# A nanobody against a carboxymuconolactone decarboxylase family protein

Our target was a carboxymuconolactone decarboxylase family protein from Pseudomonadota.

Target sequence: MLINSIYGNIYQRGVLTTKERHIATLSALIAMGGSKRQLSFQGLAAYKLGITKEEIQEILIQNAIFSGFTRAMNAAVLLDEAYKKYVQGKDSEA

Starting nanobody: QVQLVESGGGSVQAGGSLRLSCAASGSTSSIVAVGWYRQAPGKQRELVAAILSSGFTLYADFVKGRFTISRDNAKNTVYLQMNSLKPEDTAVYYCKAYDDIDRENLDIESYWGQGTQVTVSS

Predicted starting complex, target first:
């Protein structure tokens, strides 16, 4: 994946904010279900962008309805682990 | 190697409360999530609530704040507190544990309990 190129070029087009674009990215990865490592990486990025734990929960609830509970639960596990890494990284900086 | 035992089901009048328990035993250290599911007669099994090892919770829309999932790590037990019960909550309730057997690749295996019946009379 070309994260830096895609992240810098696409996310800067306007109309949608960076946060809105990343929520859309997470939802697409949840629905696809095929790249667990990508969802883990983008979950960590979501928290760094200021998407809150509560907002991630809402994304998961919505995807349980539209993408199915299996995809939503698998995503929940991955995003939960990303949260732990994010919190640990902040503690190390402190 | 994880065994799940549900308990706490039974019959209750509409508006009543029940607390379901899902006790896990065996090699529980790699469990990353536990979910409660339900299956009413003639319906597909559906997620009710889930709790992740970090404390994240997920609730189905039909719960609408009536149910609360919680965990007691000392007892390796996950609870579903069900308040304001309605006849449409009548179902067999199953717990499901999610086991991360390969942390590098996040290969999740899952295990079902045997289920506990909840019956809500009008």
């Amino acid at each position: 994946m070309l994260i830096n190129s895609i992240y810098g070029n696409i996310y800067q087009r306007g109309v949608l904010t960076t946060k809105e674009r990343h929520i859309a990215t997470l939802s697409a990865l949840i629905a696809m279900g095929g790249s667990k490592r990508q969802l883990s990486f983008q979950g960590l990025a979501a928290y760094k962008l200021g998407i809150t734990k509560e907002e991630i929960q809402e994304i998961l609830i919505q995807n349980a309805i539209f993408s199915g509970f299996t995809r939503a639960m698998n995503a929940a596990v991955l995003l939960d682990e990303a949260y732990k890494k994010y919190v640990q990284g902040k503690d190390s900086e402190a | 190697q994880v065994q799940l035992v549900e308990s706490g089901g039974g019959s209750v009048q509409a508006g009543g409360s029940l607390r379901l328990s899902c006790a896990a035993s065996g090699s529980t250290s790699s469990i990353v999530a536990v979910g409660w599911y339900r299956q009413a007669p003639g319906k597909q099994r559906e997620l009710v609530a889930a709790i992740l090892s970090s404390g994240f919770t997920l609730y189905a829309d039909f719960v609408k704040g009536r149910f609360t999932i919680s965990r007691d790590n000392a007892k390796n037990t996950v609870y579903l507190q069900m308040n304001s019960l309605k006849p449409e909550d009548t179902a067999v309730y199953y717990c499901k544990a999610y086991d991360d057997i390969d942390r590098e690749n996040l290969d999740i295996e899952s295990y079902w309990g045997q289920g506990t019946q909840v019956t809500v009379s009008s």

Nothing here was measured in a lab: the structures were predicted, and each effect was judged from the computed interface.

## CDR2 and the helix around target Asp80

Let's begin with Leu52Phe, in the binder's CDR2, numbering sequentially along each chain. This variant performed about the same in silico as the starting design, which remained the running best. Leucine had rested against target Ala76 and Asp80, and the larger ring reached Met73 and Val77 as well. So there was room for phenylalanine, but covering more surface brought no clear gain by itself.

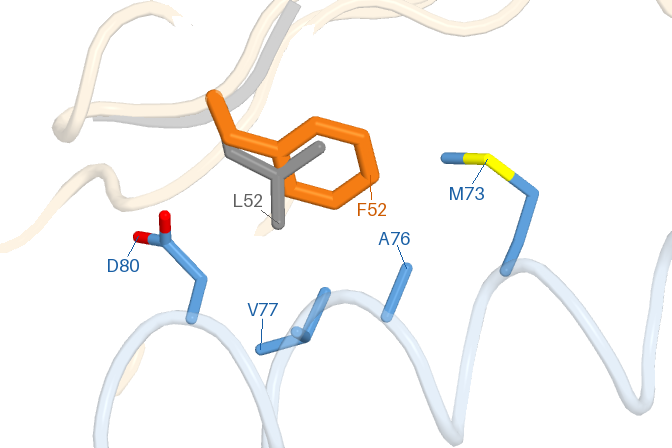
Leu52Phe, with the old side chain in gray, the new one in orange, and target Met73, Ala76, Val77 and Asp80 in blue. These views use one predicted model apiece and draw its polar contacts as dashes; some don't hold up in repeat predictions, and the text doesn't count them.

The next variant, Leu52Phe+Ser54Ala+Phe56Ile, was predicted to bind far more tightly and became the running best. Phe52 covered the same patch as before. Ala54 gave up serine's side-chain hydrogen bond to target Asp80, kept the backbone one, and settled against Asp80 and Lys84. Like the ring it replaced, Ile56 touched target Lys53 and Asp80, but it also reached Gln57 and Leu79.

Now notice the backbone: binder residues 53, 55 and 56 all gained main-chain hydrogen bonds to Asp80. The loop may have fitted more closely around that acidic residue, though we can't credit any single edit.

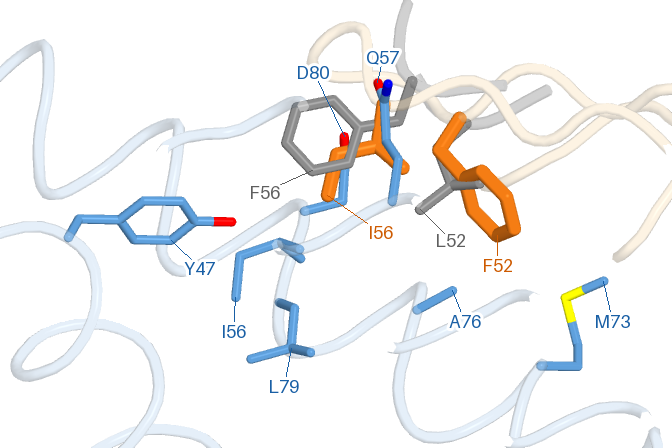
The Phe56Ile and Leu52Phe edits, with target residues including Gln57, Met73, Ala76, Leu79 and Asp80.

On this new background, Phe52Val was predicted to weaken binding sharply and was dropped. The variant could not be placed reliably on the target, so we have no new contacts to read. A short, branched valine probably could not span the surface from target Met73 to Asp80 as the ring had.

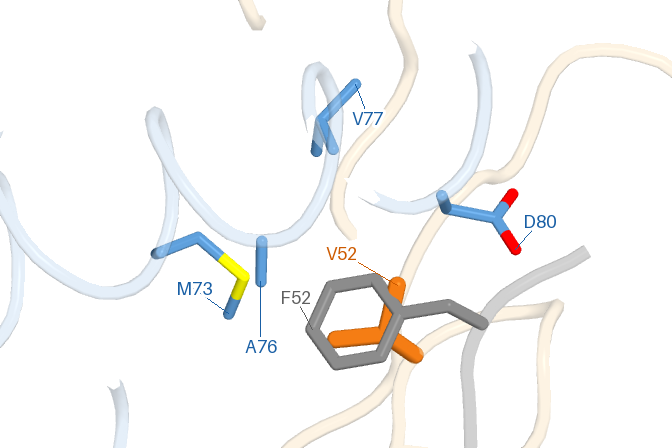
Phe52Val beside target Met73, Ala76, Val77 and Asp80.

## Binder position 58 and target Leu60 and Ile61

Further along CDR2, Leu58Phe underperformed the running best in silico by a wide margin. Leucine had nestled against target Gln57, Leu60 and Ile61, while phenylalanine gave no trustworthy model of the complex. Both side chains are hydrophobic, so the likely problem was fitting a larger, rigid ring into that space.

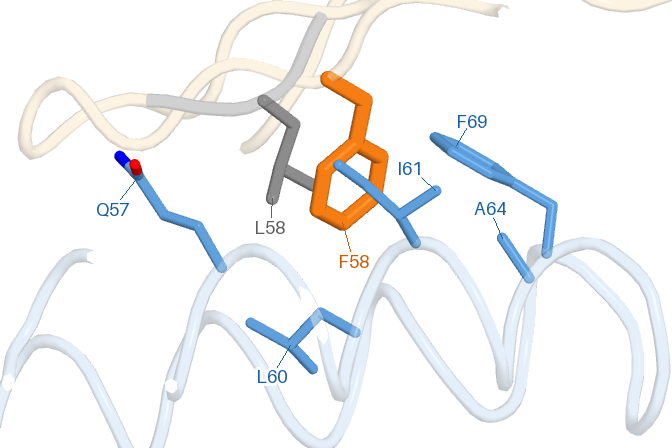
Leu58Phe among target Gln57, Leu60, Ile61, Ala64 and Phe69.

What about a smaller side chain? Leu58Val was predicted to bind far more weakly, and its placement was uncertain too. Valine is a carbon shorter and branches next to the backbone, so it may have fallen short of the patch that leucine reached. Together, these variants suggested that shape mattered here as well as hydrophobicity. Leu58 stayed.

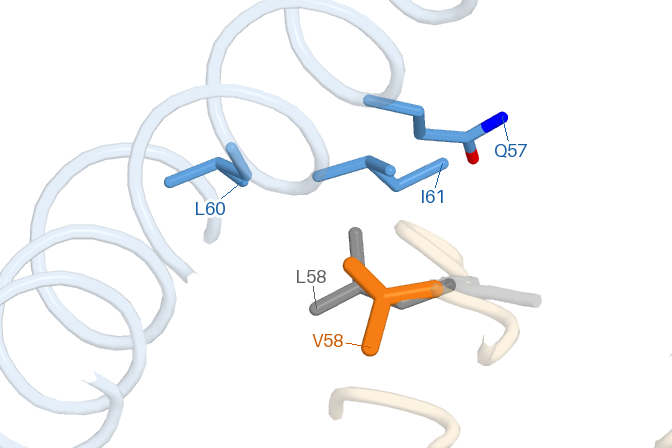
Leu58Val with target Gln57, Leu60 and Ile61.

## CDR3 beside target Val77 and Leu78

Over in CDR3, Leu106Gly left predicted binding essentially unchanged and was not kept. Leucine had lain against target Val77 and Leu78, whereas glycine only grazed Lys36. A whole hydrophobic side chain disappeared at no clear cost, which reminds us that a contact in a model need not contribute much.

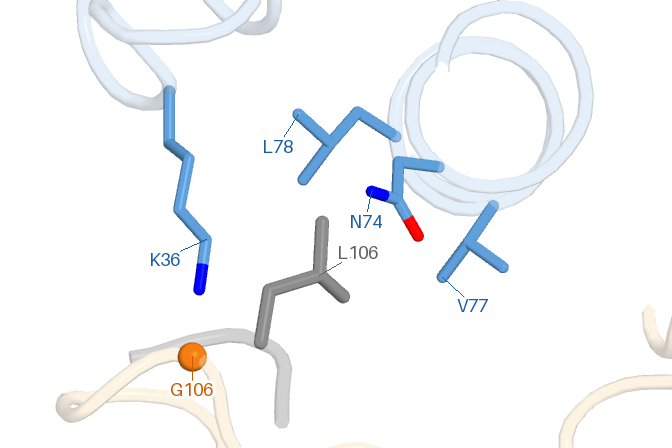
Leu106Gly with target Lys36, Asn74, Val77 and Leu78.

Nearby, Ile108Val came out about level with the running best in silico and was also set aside. Isoleucine had touched target Val77, and the shorter valine made no consistent contact. Meanwhile, binder Leu106 traded target Leu78 for Met73. Either the contact at 108 was dispensable or that shift made up for it.

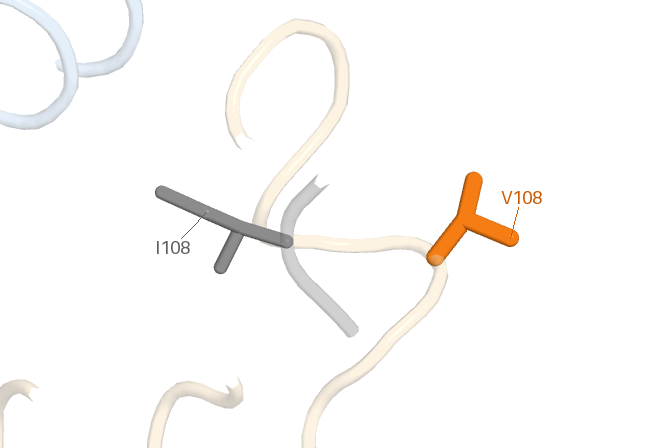
Ile108Val, with the old binder laid onto the new pose and no target residue close enough to be drawn.

## The CDR2 turn

Back in CDR2, Gly55Lys was predicted to destabilize the complex severely and was discarded. Glycine had made a backbone hydrogen bond to target Asp80, and with lysine no dependable arrangement emerged. Glycine can adopt backbone angles that are costly for other residues, and the turn may have needed that freedom.

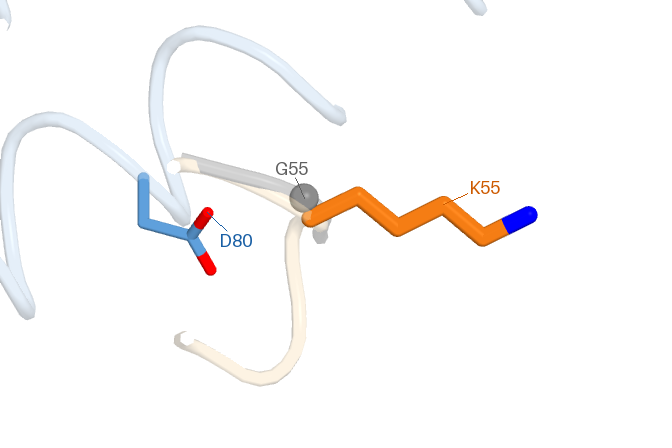
The Gly55Lys variant laid onto the earlier design's pose, with target Asp80.

In the same turn, Ser53Asp+Gly55Gln+Ile56Leu was predicted to diminish binding, so the running best held. Asp53 kept the backbone hydrogen bond to target Asp80 but lost the one from serine's hydroxyl. Gln55 lost glycine's backbone bond and merely brushed target Lys53 and Asp80. Leu56 kept its bond to Asp80 while exchanging target Lys53 and Leu79 for Leu60.

Placing one acid beside another could have hurt, as could replacing the glycine, but this variant did not separate those effects.

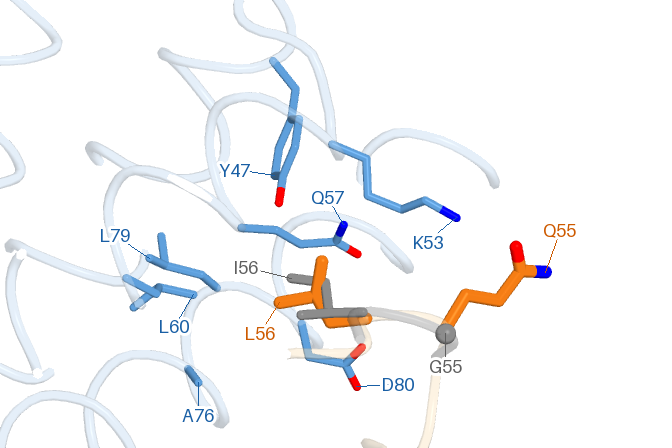
The Ile56Leu and Gly55Gln edits, with target residues including Lys53, Gln57, Leu60, Leu79 and Asp80.

## Binder position 100 in CDR3

Asp100Gly made no appreciable difference to predicted binding and was not carried forward. Neither aspartate nor glycine held a consistent contact with the target in these models. A few contacts shifted elsewhere, with binder Ala50 gaining target Met73 and binder Ile108 losing Val77, to little net effect.

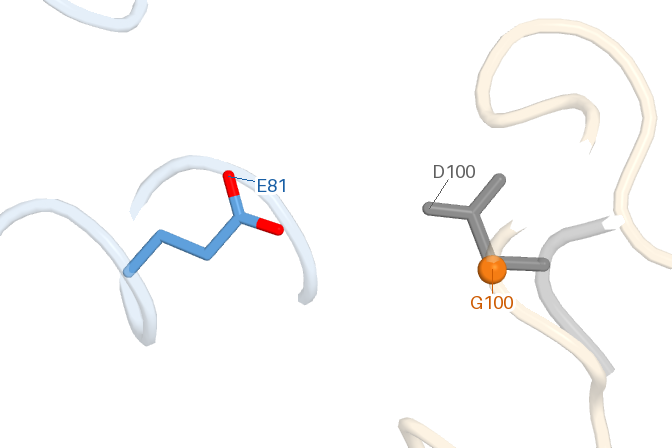
Asp100Gly with target Glu81.

## CDR2 and the surface around target Gln57

Then came Thr57Ile, in CDR2. It outperformed the running best in silico and took its place. Both threonine and isoleucine made a backbone hydrogen bond to target Gln57, so the residue's own contacts did not explain the gain. Elsewhere, binder Ile56 picked up target Leu60, and binder Tyr37 lost target Phe69. Perhaps the edit acted indirectly, by adjusting how the strand lay.

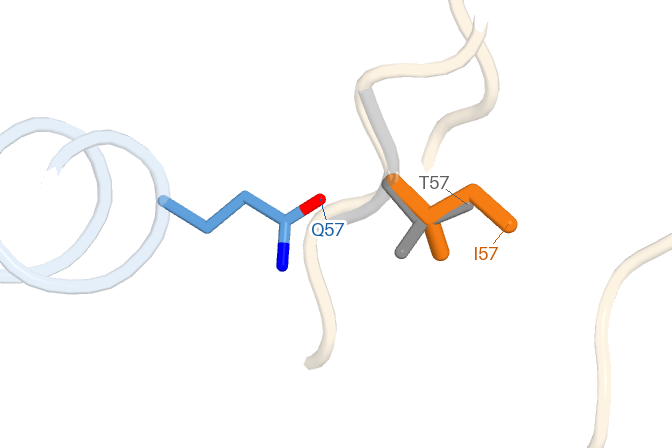
Thr57Ile beside target Gln57.

With Ile57 next door, Leu58Phe was tried again, and it was predicted to weaken binding greatly. Leucine had still been lying against target Gln57, Leu60 and Ile61, and the ring again left the binding geometry unresolved. The new neighbor had apparently made no extra room, and the edit was dropped.

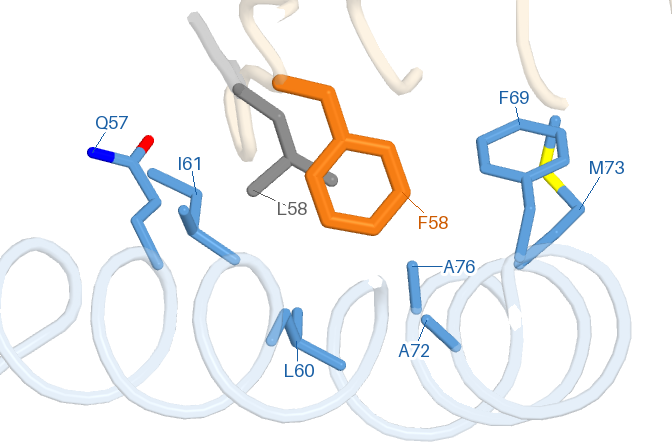
Leu58Phe with target residues including Gln57, Leu60, Ile61, Phe69 and Met73.

Phe52Leu+Ser53Pro+Ala54Pro underperformed heavily in silico and was rejected. All three original residues had engaged target Asp80, two through backbone hydrogen bonds, and the variant had no reliable bound structure. Proline lacks a backbone NH and restricts a loop's shape, so two in a row could well have disrupted those bonds. Losing the ring at 52 may have added to the cost.

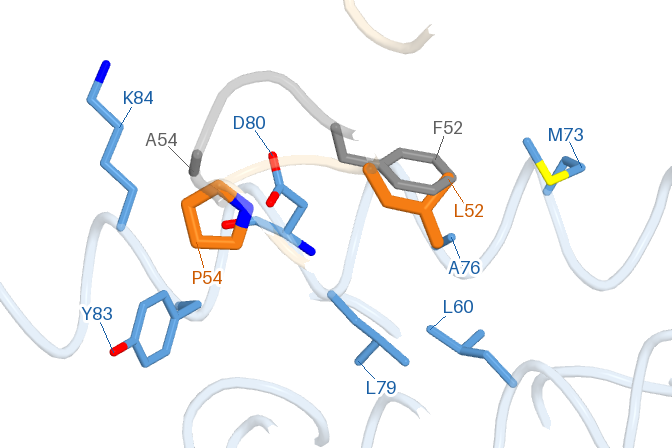
Phe52Leu and Ala54Pro, with the variant laid onto the earlier design's pose and target residues including Met73, Ala76, Asp80 and Lys84.

Leu58Ser+Asp100Ser+Ile108Phe, spanning CDR2 and CDR3, was predicted to bind much more weakly and was not kept. In the running best, Leu58 had occupied its usual patch, Asp100 had sat near the like-charged target Glu81, and Ile108 had touched Val77. The variant's own contacts were too uncertain to read. Given the earlier edits at 58, the small, polar serine there was a natural suspect, though the other two edits could have contributed.

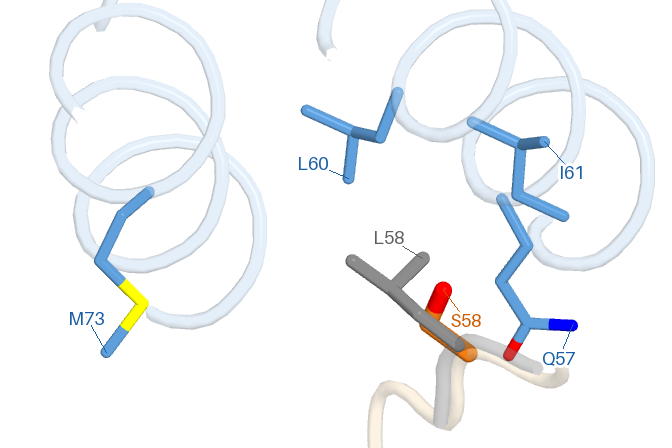
The Leu58Ser edit with target Gln57, Leu60, Ile61 and Met73.

The single edit Leu58Thr was predicted to destabilize the complex markedly, leaving the running best in place. No convincing bound arrangement was found. Threonine has roughly valine's shape, with a hydroxyl replacing one methyl, so it probably offered target Leu60 and Ile61 too little reach and too little nonpolar surface.

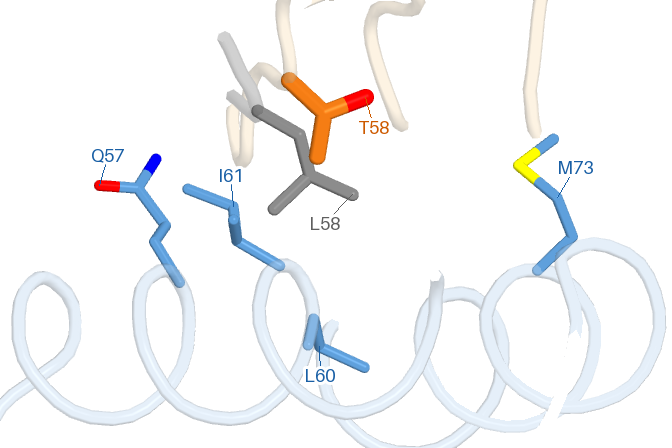
Leu58Thr alongside target Gln57, Leu60, Ile61 and Met73.

## CDR3 and target Glu81

Returning to CDR3, Asp100Arg was predicted to boost binding substantially, and it became the running best. Where aspartate had put a negative charge near target Glu81, arginine formed a salt bridge with it, and binder Arg103 gave up its own bridge to that residue. Binder Glu46 also gained contact with target Phe69, and Leu47 and Ala50 with target Met73, while Ser53 lost its side-chain bond to Asp80.

Remember that glycine at 100 had changed little, albeit on an earlier background. That suggested the benefit came from supplying a long, positive side chain, beyond simply removing the acid.

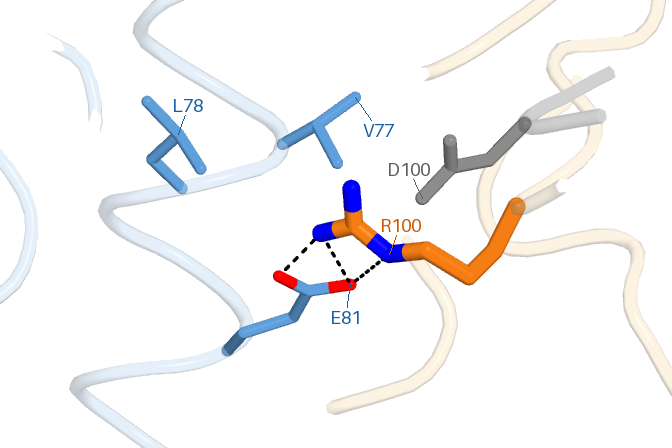
Asp100Arg with target Val77, Leu78 and Glu81.

## Around target Ile61 and Val77

Ala33Leu+Leu58Lys+Tyr59Ser combined one CDR1 edit with two in CDR2. It was predicted to diminish binding steeply and was discarded. Ala33 had only skimmed target Val77, and Tyr59 had only skimmed Ile61, while Leu58 had rested against Gln57, Leu60 and Ile61. The variant could not be positioned with any certainty. A charged lysine on that largely nonpolar patch was a plausible cause, but so were crowding at 33 and the loss of the ring at 59.

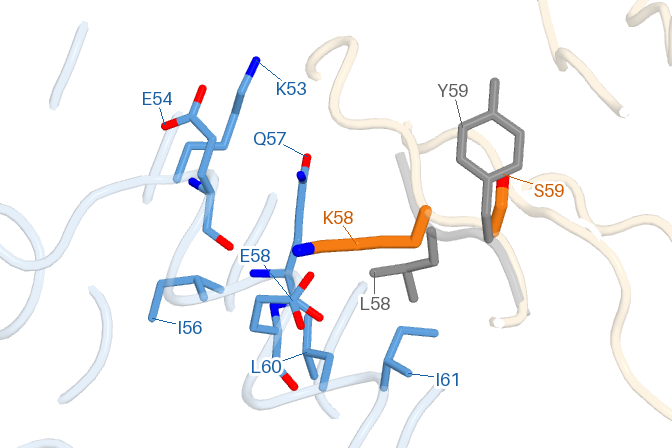
Leu58Lys and Tyr59Ser, with the variant laid onto the earlier design's pose and target residues including Gln57, Leu60 and Ile61.

In CDR3, Ile108Asp greatly underperformed the running best in silico and was not adopted. Isoleucine's contact with target Val77 vanished, and aspartate found no lasting partner. But valine had lost that same contact harmlessly on an earlier background, so the likelier trouble was a negative charge in nonpolar surroundings. The changes spread further, too: binder Glu46, Leu47 and Ile56 lost contact with target Phe69, Met73 and Leu60, respectively.

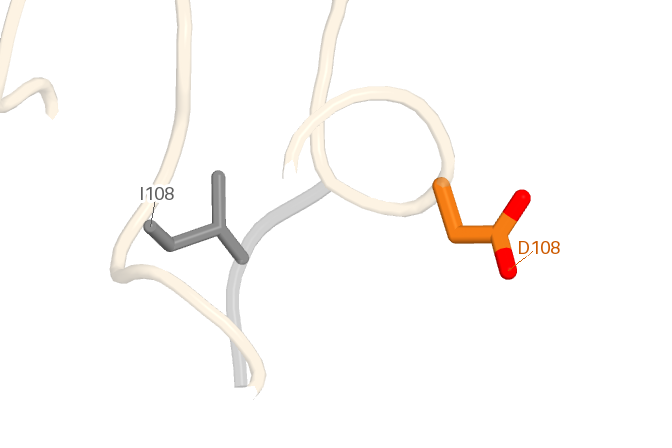
Ile108Asp, with the old binder laid onto the new pose and no target residue near enough to be drawn.

## The whole interface

The best design overall was Leu52Phe+Ser54Ala+Phe56Ile+Thr57Ile+Asp100Arg. It was predicted to bind far more tightly than the starting nanobody, and its interface was modelled with confidence.

Final sequence: QVQLVESGGGSVQAGGSLRLSCAASGSTSSIVAVGWYRQAPGKQRELVAAIFSAGIILYADFVKGRFTISRDNAKNTVYLQMNSLKPEDTAVYYCKAYDRIDRENLDIESYWGQGTQVTVSS

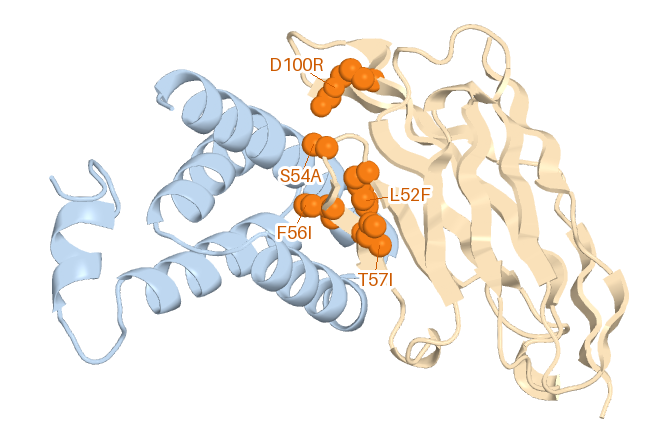
The whole final complex, with the target in pale blue, the binder in pale orange, and side chains that differ from the start as orange spheres.

So what did this target want from a binder? The predictions favored a CDR2 turn whose backbone, from residue 53 through 56, hydrogen-bonded to target Asp80, with small residues at 53 and 54 and glycine at 55. Around that turn, they favored well-fitted hydrophobic side chains: Phe52 over target Met73, Ala76 and Val77, in combination with Ala54 and Ile56, then isoleucine at 57, and leucine at 58 against target Gln57, Leu60 and Ile61.

In CDR3, they favored arginine at 100, opposite target Glu81, and tolerated glycine at 106 or valine at 108. They argued against valine at 52, lysine at 55, aspartate at 108, combinations that put prolines or an acid into the CDR2 turn, and every replacement tried for Leu58.